Side-chain replacements in a nanobody directed at a DUF1311 domain-containing protein

Target, a DUF1311 domain-containing protein from Campylobacterota: MKKFLLLAIVSLAFADMKTSQIVAIDAIIQTYKSRLACLENNEANFCIDKFPLDQRSDTLAKTFAMSFPKAFYASKLQRDIKILEKQKLCFGRAVSEIEAKKCFNQF

Starting binder, a 119-residue nanobody (VHH): QVQLQESGGGLVQAGGSLRLSCAASGITISGSLLAWYRQTPGKQRERIAIINSEELTGYVDSVKGRFTISRDDAKNTMYLQMNSLIPEDTAVYYCNLIKLGVIDYDEFWGRGTQVTVSS

In silico complex, binder last:
Amino acid sequence: MKKFLLLAIVSLAFADMKTSQIVAIDAIIQTYKSRLACLENNEANFCIDKFPLDQRSDTLAKTFAMSFPKAFYASKLQRDIKILEKQKLCFGRAVSEIEAKKCFNQF
Amino acid sequence: QVQLQESGGGLVQAGGSLRLSCAASGITISGSLLAWYRQTPGKQRERIAIINSEELTGYVDSVKGRFTISRDDAKNTMYLQMNSLIPEDTAVYYCNLIKLGVIDYDEFWGRGTQVTVSS
């Protein structure tokens, strides 16, 4: 009973961690999809400001957008969405912390 | 150790052609952003051509229609085909690789190759 309860607690903590990562990845994916749609009629800096993530990520995105044509930022967003979707699937399939840790660096 | 090695530079008559190559080692070019830059003495290095992993390309106006950037990911090499060369194309040409992550990037440069266009 004690050992079985401990395994259940560890499993719930691991499941909560996976769910938290998947939710965070989904939020980024939705932000990038919103930016991608915004780019059809707007400049990159406007779209980044309209659909922000965090200061570090947004600073990098603006630096890229200043250095390269808008179409290159759109292409980067499409590529990053594909990477993030694969990473989300990786977390969904992970059955241990060791497997989940691999998902951070696999892509 | 990441290395980018340019080749194919040299002396050419105006109106002639050259093909530059940039071979990468210690890193795969697959998924990267690749560019050619050139520099003349006393001026800033200028990006003249760029290609991404989906083969979207961009050029500065001074080389459009004359230069073509390409990549061969299987050979881990990018190219610059330079046609209809003029003396103003005389410069050191550098290859540039940007390995893009979702939240960061790493940038690498070649040593450069001299291109001299005589009139």
């Amino acid at each position: 009973m004690k050992k079985f309860l401990l395994l259940a607690i560890v499993s719930l903590a691991f499941a909560d961690m996976k769910t938290s990562q998947i939710v965070a990845i989904d939020a980024i994916i939705q932000t990038y999809k919103s930016r991608l749609a915004c780019l059809e009629n707007n400049e990159a800096n406007f779209c980044i400001d309209k659909f922000p993530l965090d200061q570090r990520s947004d600073t990098l995105a603006k630096t890229f957008a200043m250095s390269f044509p808008k179409a290159f930022y759109a292409s980067k967003l499409q590529r990053d969405i594909k990477i993030l979707e694969k990473q989300k699937l990786c977390f969904g399939r992970a059955v241990s912390e060791i497997e989940a840790k691999k998902c951070f660096n696999q892509f | 150790q990441v290395q980018l090695q340019e080749s194919g530079g040299g002396l050419v008559q105006a109106g002639g052609s050259l093909r530059l190559s940039c071979a990468a080692s210690g890193i795969t070019i697959s998924g990267s952003l690749l560019a050619w830059y050139r520099q003349t003495p006393g001026k800033q290095r200028e990006r003249i051509a760029i290609i991404n992993s989906e083969e979207l390309t961009g050029y500065v106006d001074s080389v459009k229609g004359r230069f073509t950037i390409s990549r061969d990911d299987a050979k881990n090499t990018m190219y610059l085909q330079m046609n209809s060369l003029i003396p103003e194309d005389t410069a050191v040409y550098y290859c540039n690789l940007i390995k893009l992550g979702v939240i960061d990037y790493d940038e690498f440069w070649g040593r450069g190759t001299q291109v001299t266009v005589s009139s």

Residues are numbered sequentially along each chain, not by an antibody convention. All structures here are computed, as is every verdict on whether a replacement strengthens, weakens or preserves binding.

The site is mostly helical. Target F64, F68 and F72 form an aromatic patch, with F68 in a loop between helices. In the starting model, binder L33 of CDR1 lies against all three rings. From CDR2, I50 meets target F68 and F72, L56 meets A71 and F72, and N52 meets F72. Binder N52 and E54 both hydrogen-bond to target S75. Framework R47 rests on target F68 and hydrogen-bonds to the backbone of S67. In CDR3, L100 contacts target F64, while V102 sits against D80 and I83 and makes a backbone hydrogen bond to K76.

Each candidate is built on the running best, initially the starting binder, and compared with it.

1. Under G31F, predicted affinity for the target goes down sharply. Binder G31, in CDR1, only grazes target R79, and with phenylalanine there the model cannot place the binder reliably. Glycine needs little room and allows backbone angles that other residues resist, so the ring may crowd the site or distort the loop. The replacement is dropped.

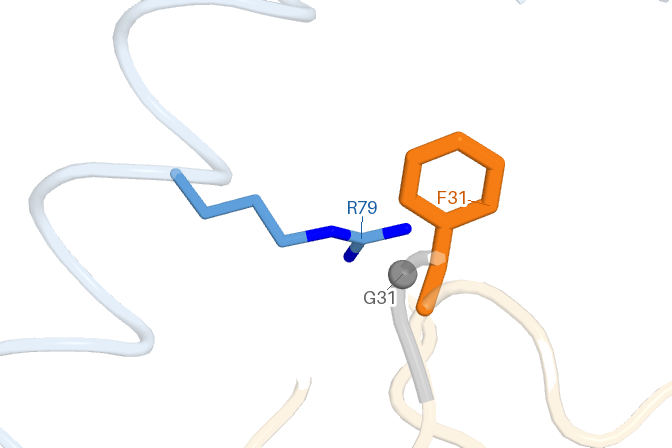
G31F near target R79, with the old side chain in gray, the new one in orange and target residues in blue, as in all the close-ups. Throughout, dashed lines are the polar contacts of just the one model drawn; some don't hold up in repeat predictions, and the text doesn't count them.

2. G31K/L56S/V102Y leaves the modelled hold of the binder on the target much looser than that of the running best. No dependable pose emerges. Lysine at 31 could bring a positive charge near target R79, serine at 56 gives up the nonpolar bulk that covered target A71 and F72, and tyrosine at 102 is far larger than the valine beside target D80 and I83. Any of these could contribute, and none is kept.

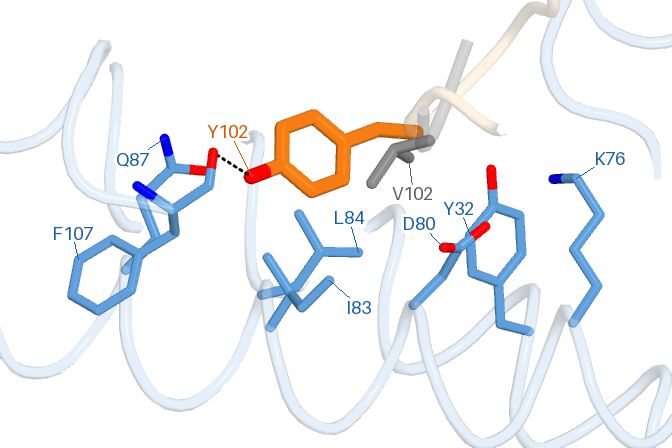
V102Y with target Y32, K76, D80, I83, L84, Q87 and F107.

3. For the L33F/I98L/V102A variant, the predicted strength of binding shrinks greatly. The model again fails to settle on a pose. Binder L33 had spanned the aromatic patch, I98 in CDR3 had brushed target F68, and V102 had rested against target D80 and I83. Alanine offers less surface than valine, while the other replacements reshape side chains facing the patch. The loss cannot be assigned to any one of them, and the set is discarded.

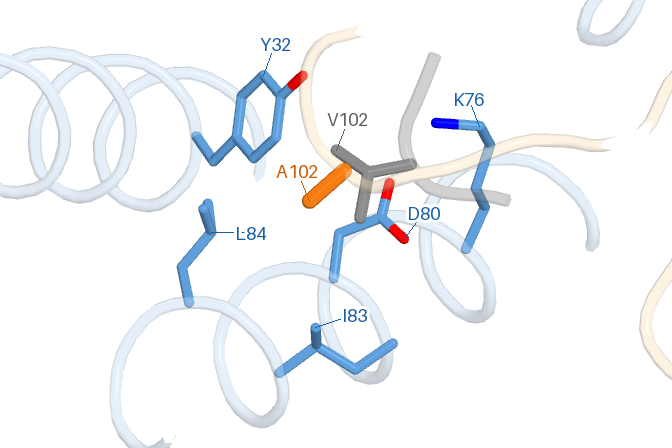
V102A with target Y32, K76, D80, I83 and L84.

4. After N52Y, the binder is expected to show approximate parity in affinity with the running best. Tyrosine gives up the hydrogen bond to target S75 and lies against F68 as well as F72, and the pose shifts. Binder L56 now reaches target F68, I98 meets L60, and the V102 backbone bonds to Y32. In exchange, binder L33 leaves target F72, and R47 loses both S67 and F68. The gains and losses appear to cancel, and the starting binder remains the running best.

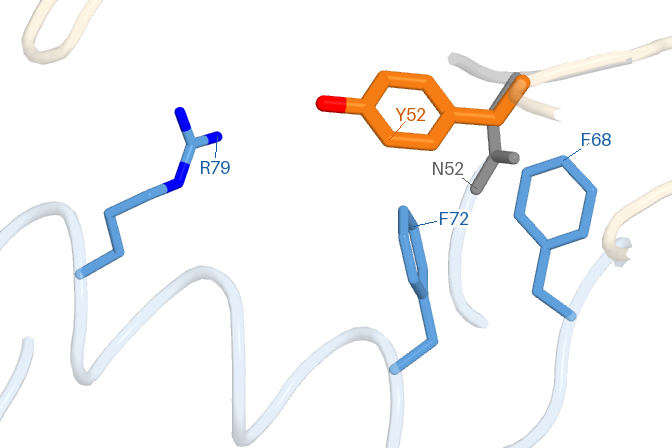
N52Y with target F68, F72 and R79, the old binder laid onto the new pose.

5. Under N52I/E54A/I103L, computed affinity for the target goes down steeply. The placement of the binder becomes uncertain. Neither isoleucine at 52 nor alanine at 54 can replace the side-chain hydrogen bonds to target S75, which is a plausible cause. The change at 103 is a mild one, at a CDR3 residue that only skims target L60, but the effects are not separated. The candidate is set aside.

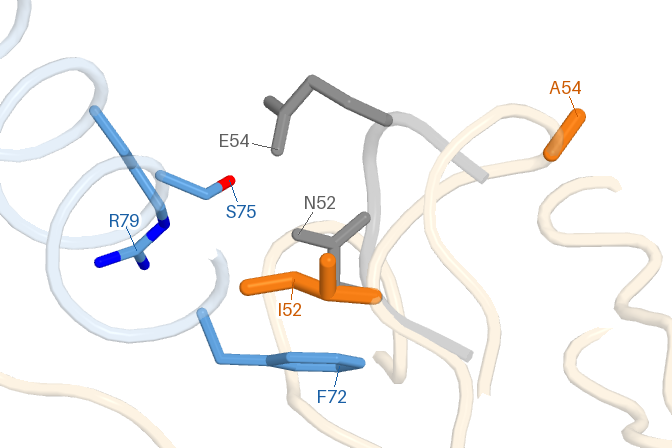
N52I/E54A with target F72, S75 and R79.

6. S30D leaves the predicted hold on the target about as it was. This CDR1 position makes no persistent contact with the target as either serine or aspartate, so the added negative charge presumably finds nothing to pair with or repel. S30 is retained.

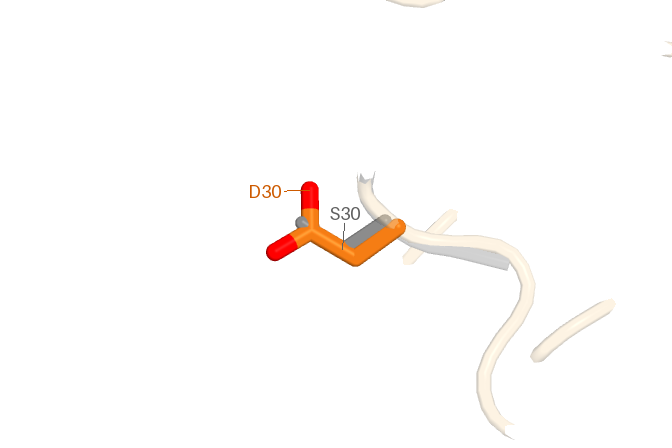
S30D, with no target residue close enough to be drawn.

7. For the E54W variant, the expected strength of binding shrinks markedly. The glutamate had hydrogen-bonded to target S75, and the tryptophan variant has no trustworthy pose. A small hydroxyl on a helix that also carries basic residues probably suits a flexible acidic partner better than a bulky ring. E54 stays.

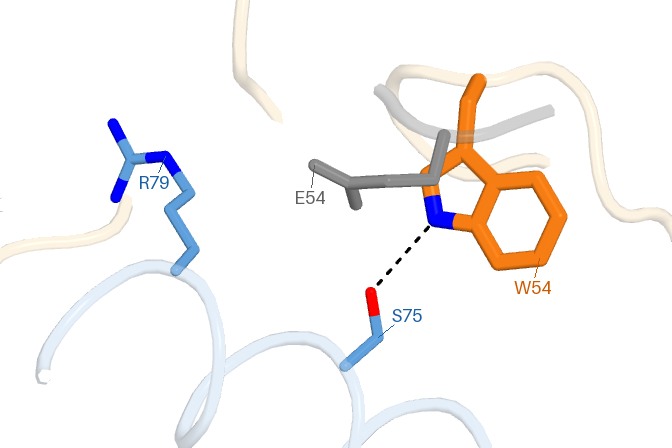
E54W with target S75 and R79.

8. After L56I, the binder shows a large predicted loss in affinity relative to the running best. Leucine had covered target A71 and F72, whereas the isoleucine variant cannot be docked with any certainty. The two residues share size and hydrophobicity, but isoleucine branches next to the backbone, so shape may matter here. The contacts do not explain so large an effect. L56 stays.

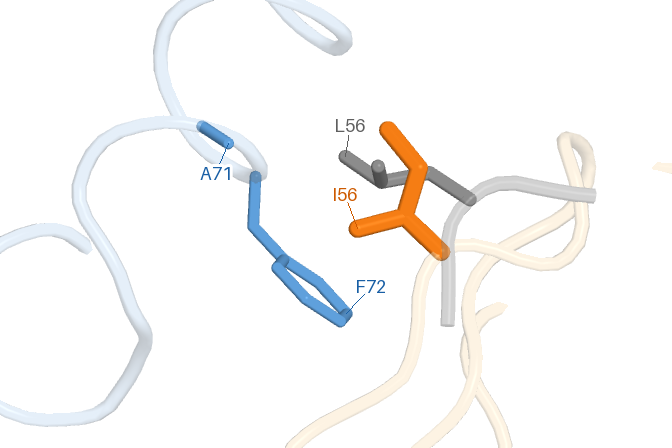
L56I with target A71 and F72.

9. Under L33Q/G58A/I103L, predicted affinity for the target goes up. Glutamine at 33 keeps contact with target F68 but, in this model, not with F64 or F72. At 58 in CDR2, the new methyl group turns a marginal approach to target F72 into real packing. Leucine at 103 lightly touches target Y32 and S57 in addition to L60, and binder G101 gains a backbone hydrogen bond to target K76. The added contacts may outweigh those lost at 33, although no single replacement can be credited. All three are carried forward as the new running best.

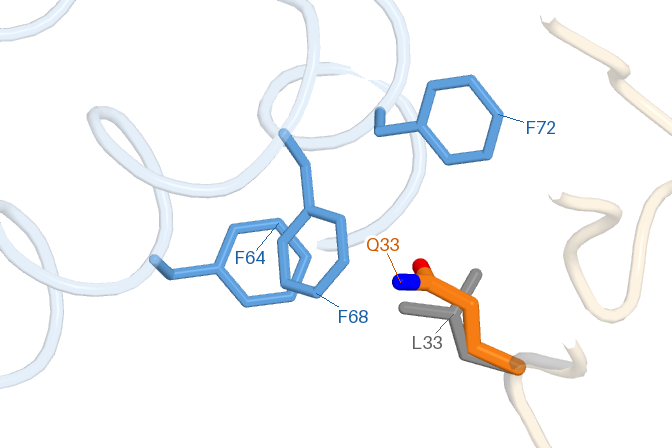
L33Q with target F64, F68 and F72.

10. Y105W leaves the modelled hold on the target tighter than that of the running best. The CDR3 tyrosine made only glancing contact with target L60, while tryptophan settles against T63 and F64. Its larger ring system seems to reach nonpolar surface at the edge of the aromatic patch that tyrosine left unused. W105 joins the running best.

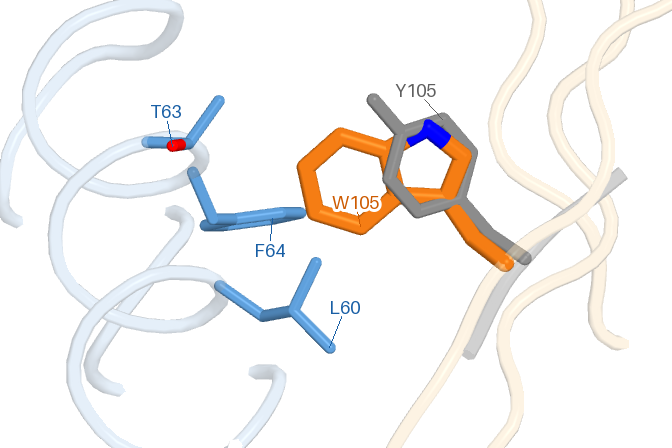
Y105W with target L60, T63 and F64.

11. For the W105N variant, the computed strength of binding shrinks. Asparagine loses target T63 and makes only faint contact with F64 and K76. A short polar side chain is poorly suited to covering this surface, which supports the view that tryptophan contributes through packing. W105 is retained.

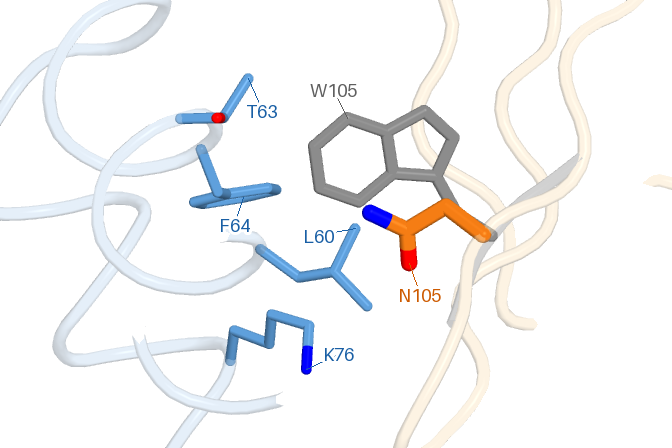
W105N with target L60, T63, F64 and K76.

12. After N52Y, now made on the updated running best, the binder shows a large predicted loss in affinity. Asparagine had contacted target F72 and bonded to S75, and with tyrosine the model finds no convincing arrangement. The same replacement was neutral in candidate 4, where the pose shifted. The intervening changes at 33, 58, 103 and 105 may make that adjustment less accessible, so tolerance in one background need not transfer to another. N52 stays.

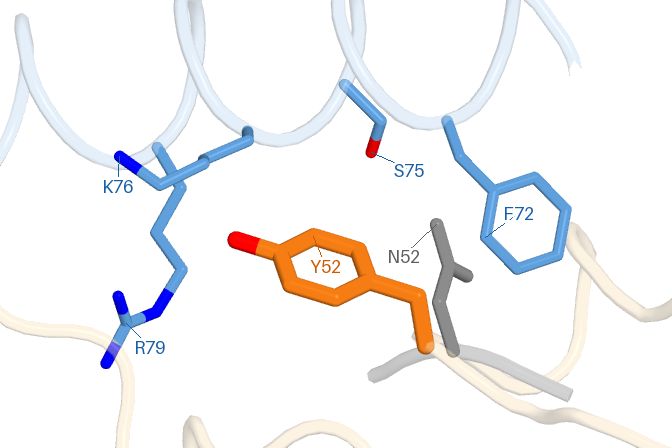
N52Y with target F72, S75, K76 and R79.

13. Under N52V, expected affinity for the target goes down heavily. The pose is again unresolved. Valine is close to asparagine in size, so excess bulk is an unlikely cause, but it is branched near the backbone and cannot hydrogen-bond to target S75. That bond probably helps secure this pose, although candidate 4 suggests that a shifted pose can do without it. The replacement is dropped.

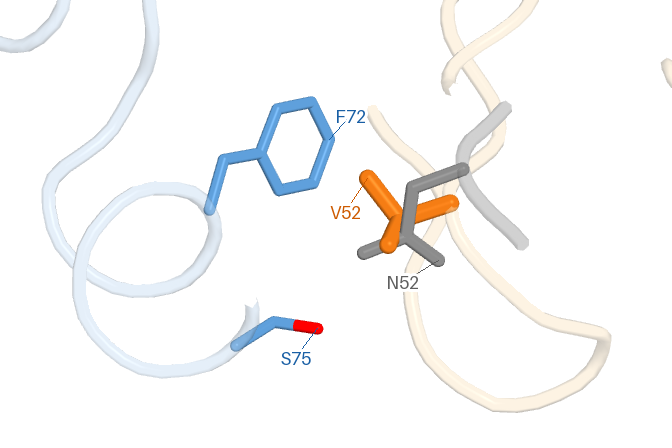
N52V with target F72 and S75.

14. W105I leaves the predicted hold on the target looser than that of the running best. Isoleucine keeps target F64 but loses T63. Elsewhere, binder Q33 gains target F72, and binder G31 loses a backbone hydrogen bond to target R79. Hydrophobicity alone seems insufficient: tyrosine, asparagine and isoleucine all trail tryptophan, which points to a need for its broad ring. W105 remains.

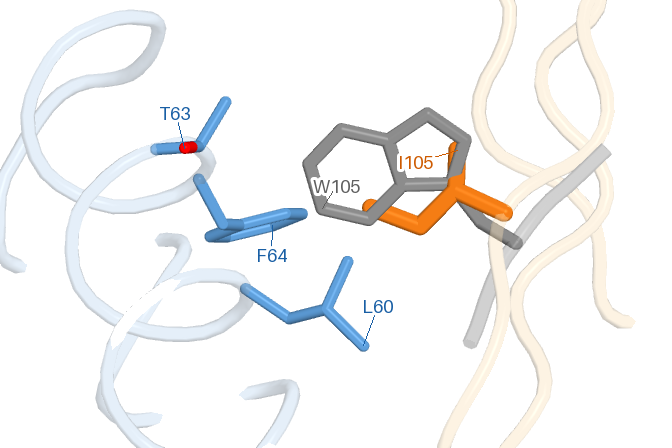
W105I with target L60, T63 and F64.

15. For the Q33F variant, the predicted strength of binding grows substantially. In the running best, glutamine contacts target F64 and F68. Phenylalanine keeps F64, releases F68, and extends to F72, S75 and K76. Binder W105 picks up target F68, while binder L56 loses target A71. The ring likely fills the space between the target's aromatic residues and the adjoining helix better than a polar amide does. F33 was also present in candidate 3, so that loss probably reflects the accompanying replacements or the earlier background. This candidate becomes the running best.

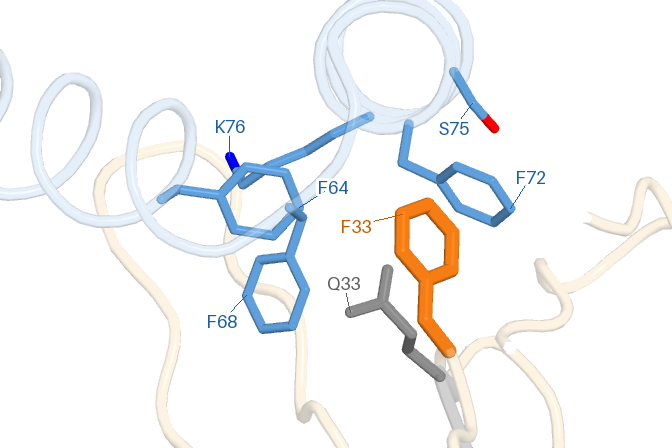
Q33F with target F64, F68, F72, S75 and K76.

16. After F33L/N52F/V102I, the binder shows a large computed loss in affinity relative to the running best. Leucine at 33 returns to target F64, F68 and F72 and gives up S75 and K76. Phenylalanine at 52 lies against F72, S75 and K76, but without the hydrogen bond to S75. Isoleucine at 102 preserves the valine's contacts with target D80, I83 and L84 and its backbone bond to Y32, adding one to K76. Binder L56 regains target A71, and W105 loses F68. The changes at 33 and 52 are the likelier causes, though neither is isolated. None of the three is kept.

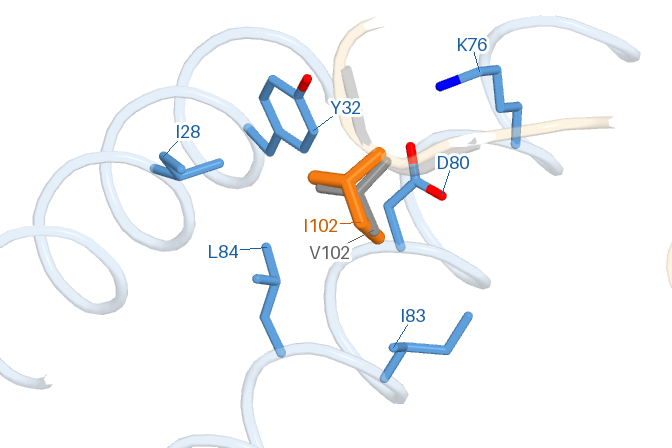
V102I with target I28, Y32, K76, D80, I83 and L84.

The best design overall is candidate 15, which differs from the start by L33F/G58A/I103L/Y105W. It is predicted to bind far more strongly than the starting binder, and its interface is modelled with confidence.

Final binder: QVQLQESGGGLVQAGGSLRLSCAASGITISGSFLAWYRQTPGKQRERIAIINSEELTAYVDSVKGRFTISRDDAKNTMYLQMNSLIPEDTAVYYCNLIKLGVLDWDEFWGRGTQVTVSS

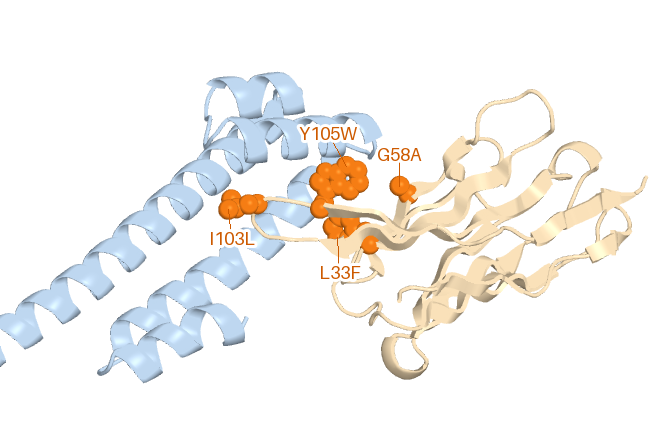
The whole final complex, with the target in pale blue, the binder in pale orange and the side chains that differ from the start as orange spheres.

The predictions favor a binder that covers the target's aromatic patch with closely fitting nonpolar side chains. The clearest preferences are phenylalanine at 33, against target F64, F72, S75 and K76, and tryptophan at 105, which covers target L60, T63, F64 and F68 and hydrogen-bonds to the L60 backbone. Binder I50, L56 and A58 gather around target F72, with R47 and I98 at F68. In CDR3, L100 meets target F64, K76 and R79, V102 meets D80, I83 and L84, and L103 meets S57. The backbone of residues 100 to 102 bonds to target R79, K76 and Y32. A58 and L103 entered together, so their separate value is unknown.

Beside the patch, the predictions favor polar partners: N52 for target S75, and E54, which in the final model forms a salt bridge with target K82. They argue against phenylalanine at 31, tryptophan at 54, isoleucine at 56, smaller side chains at 105, and aliphatic or aromatic residues at 52, where the best outcome was parity in a shifted pose. Every candidate that altered V102 also fared badly, but always alongside other replacements, so keeping valine there is a precaution.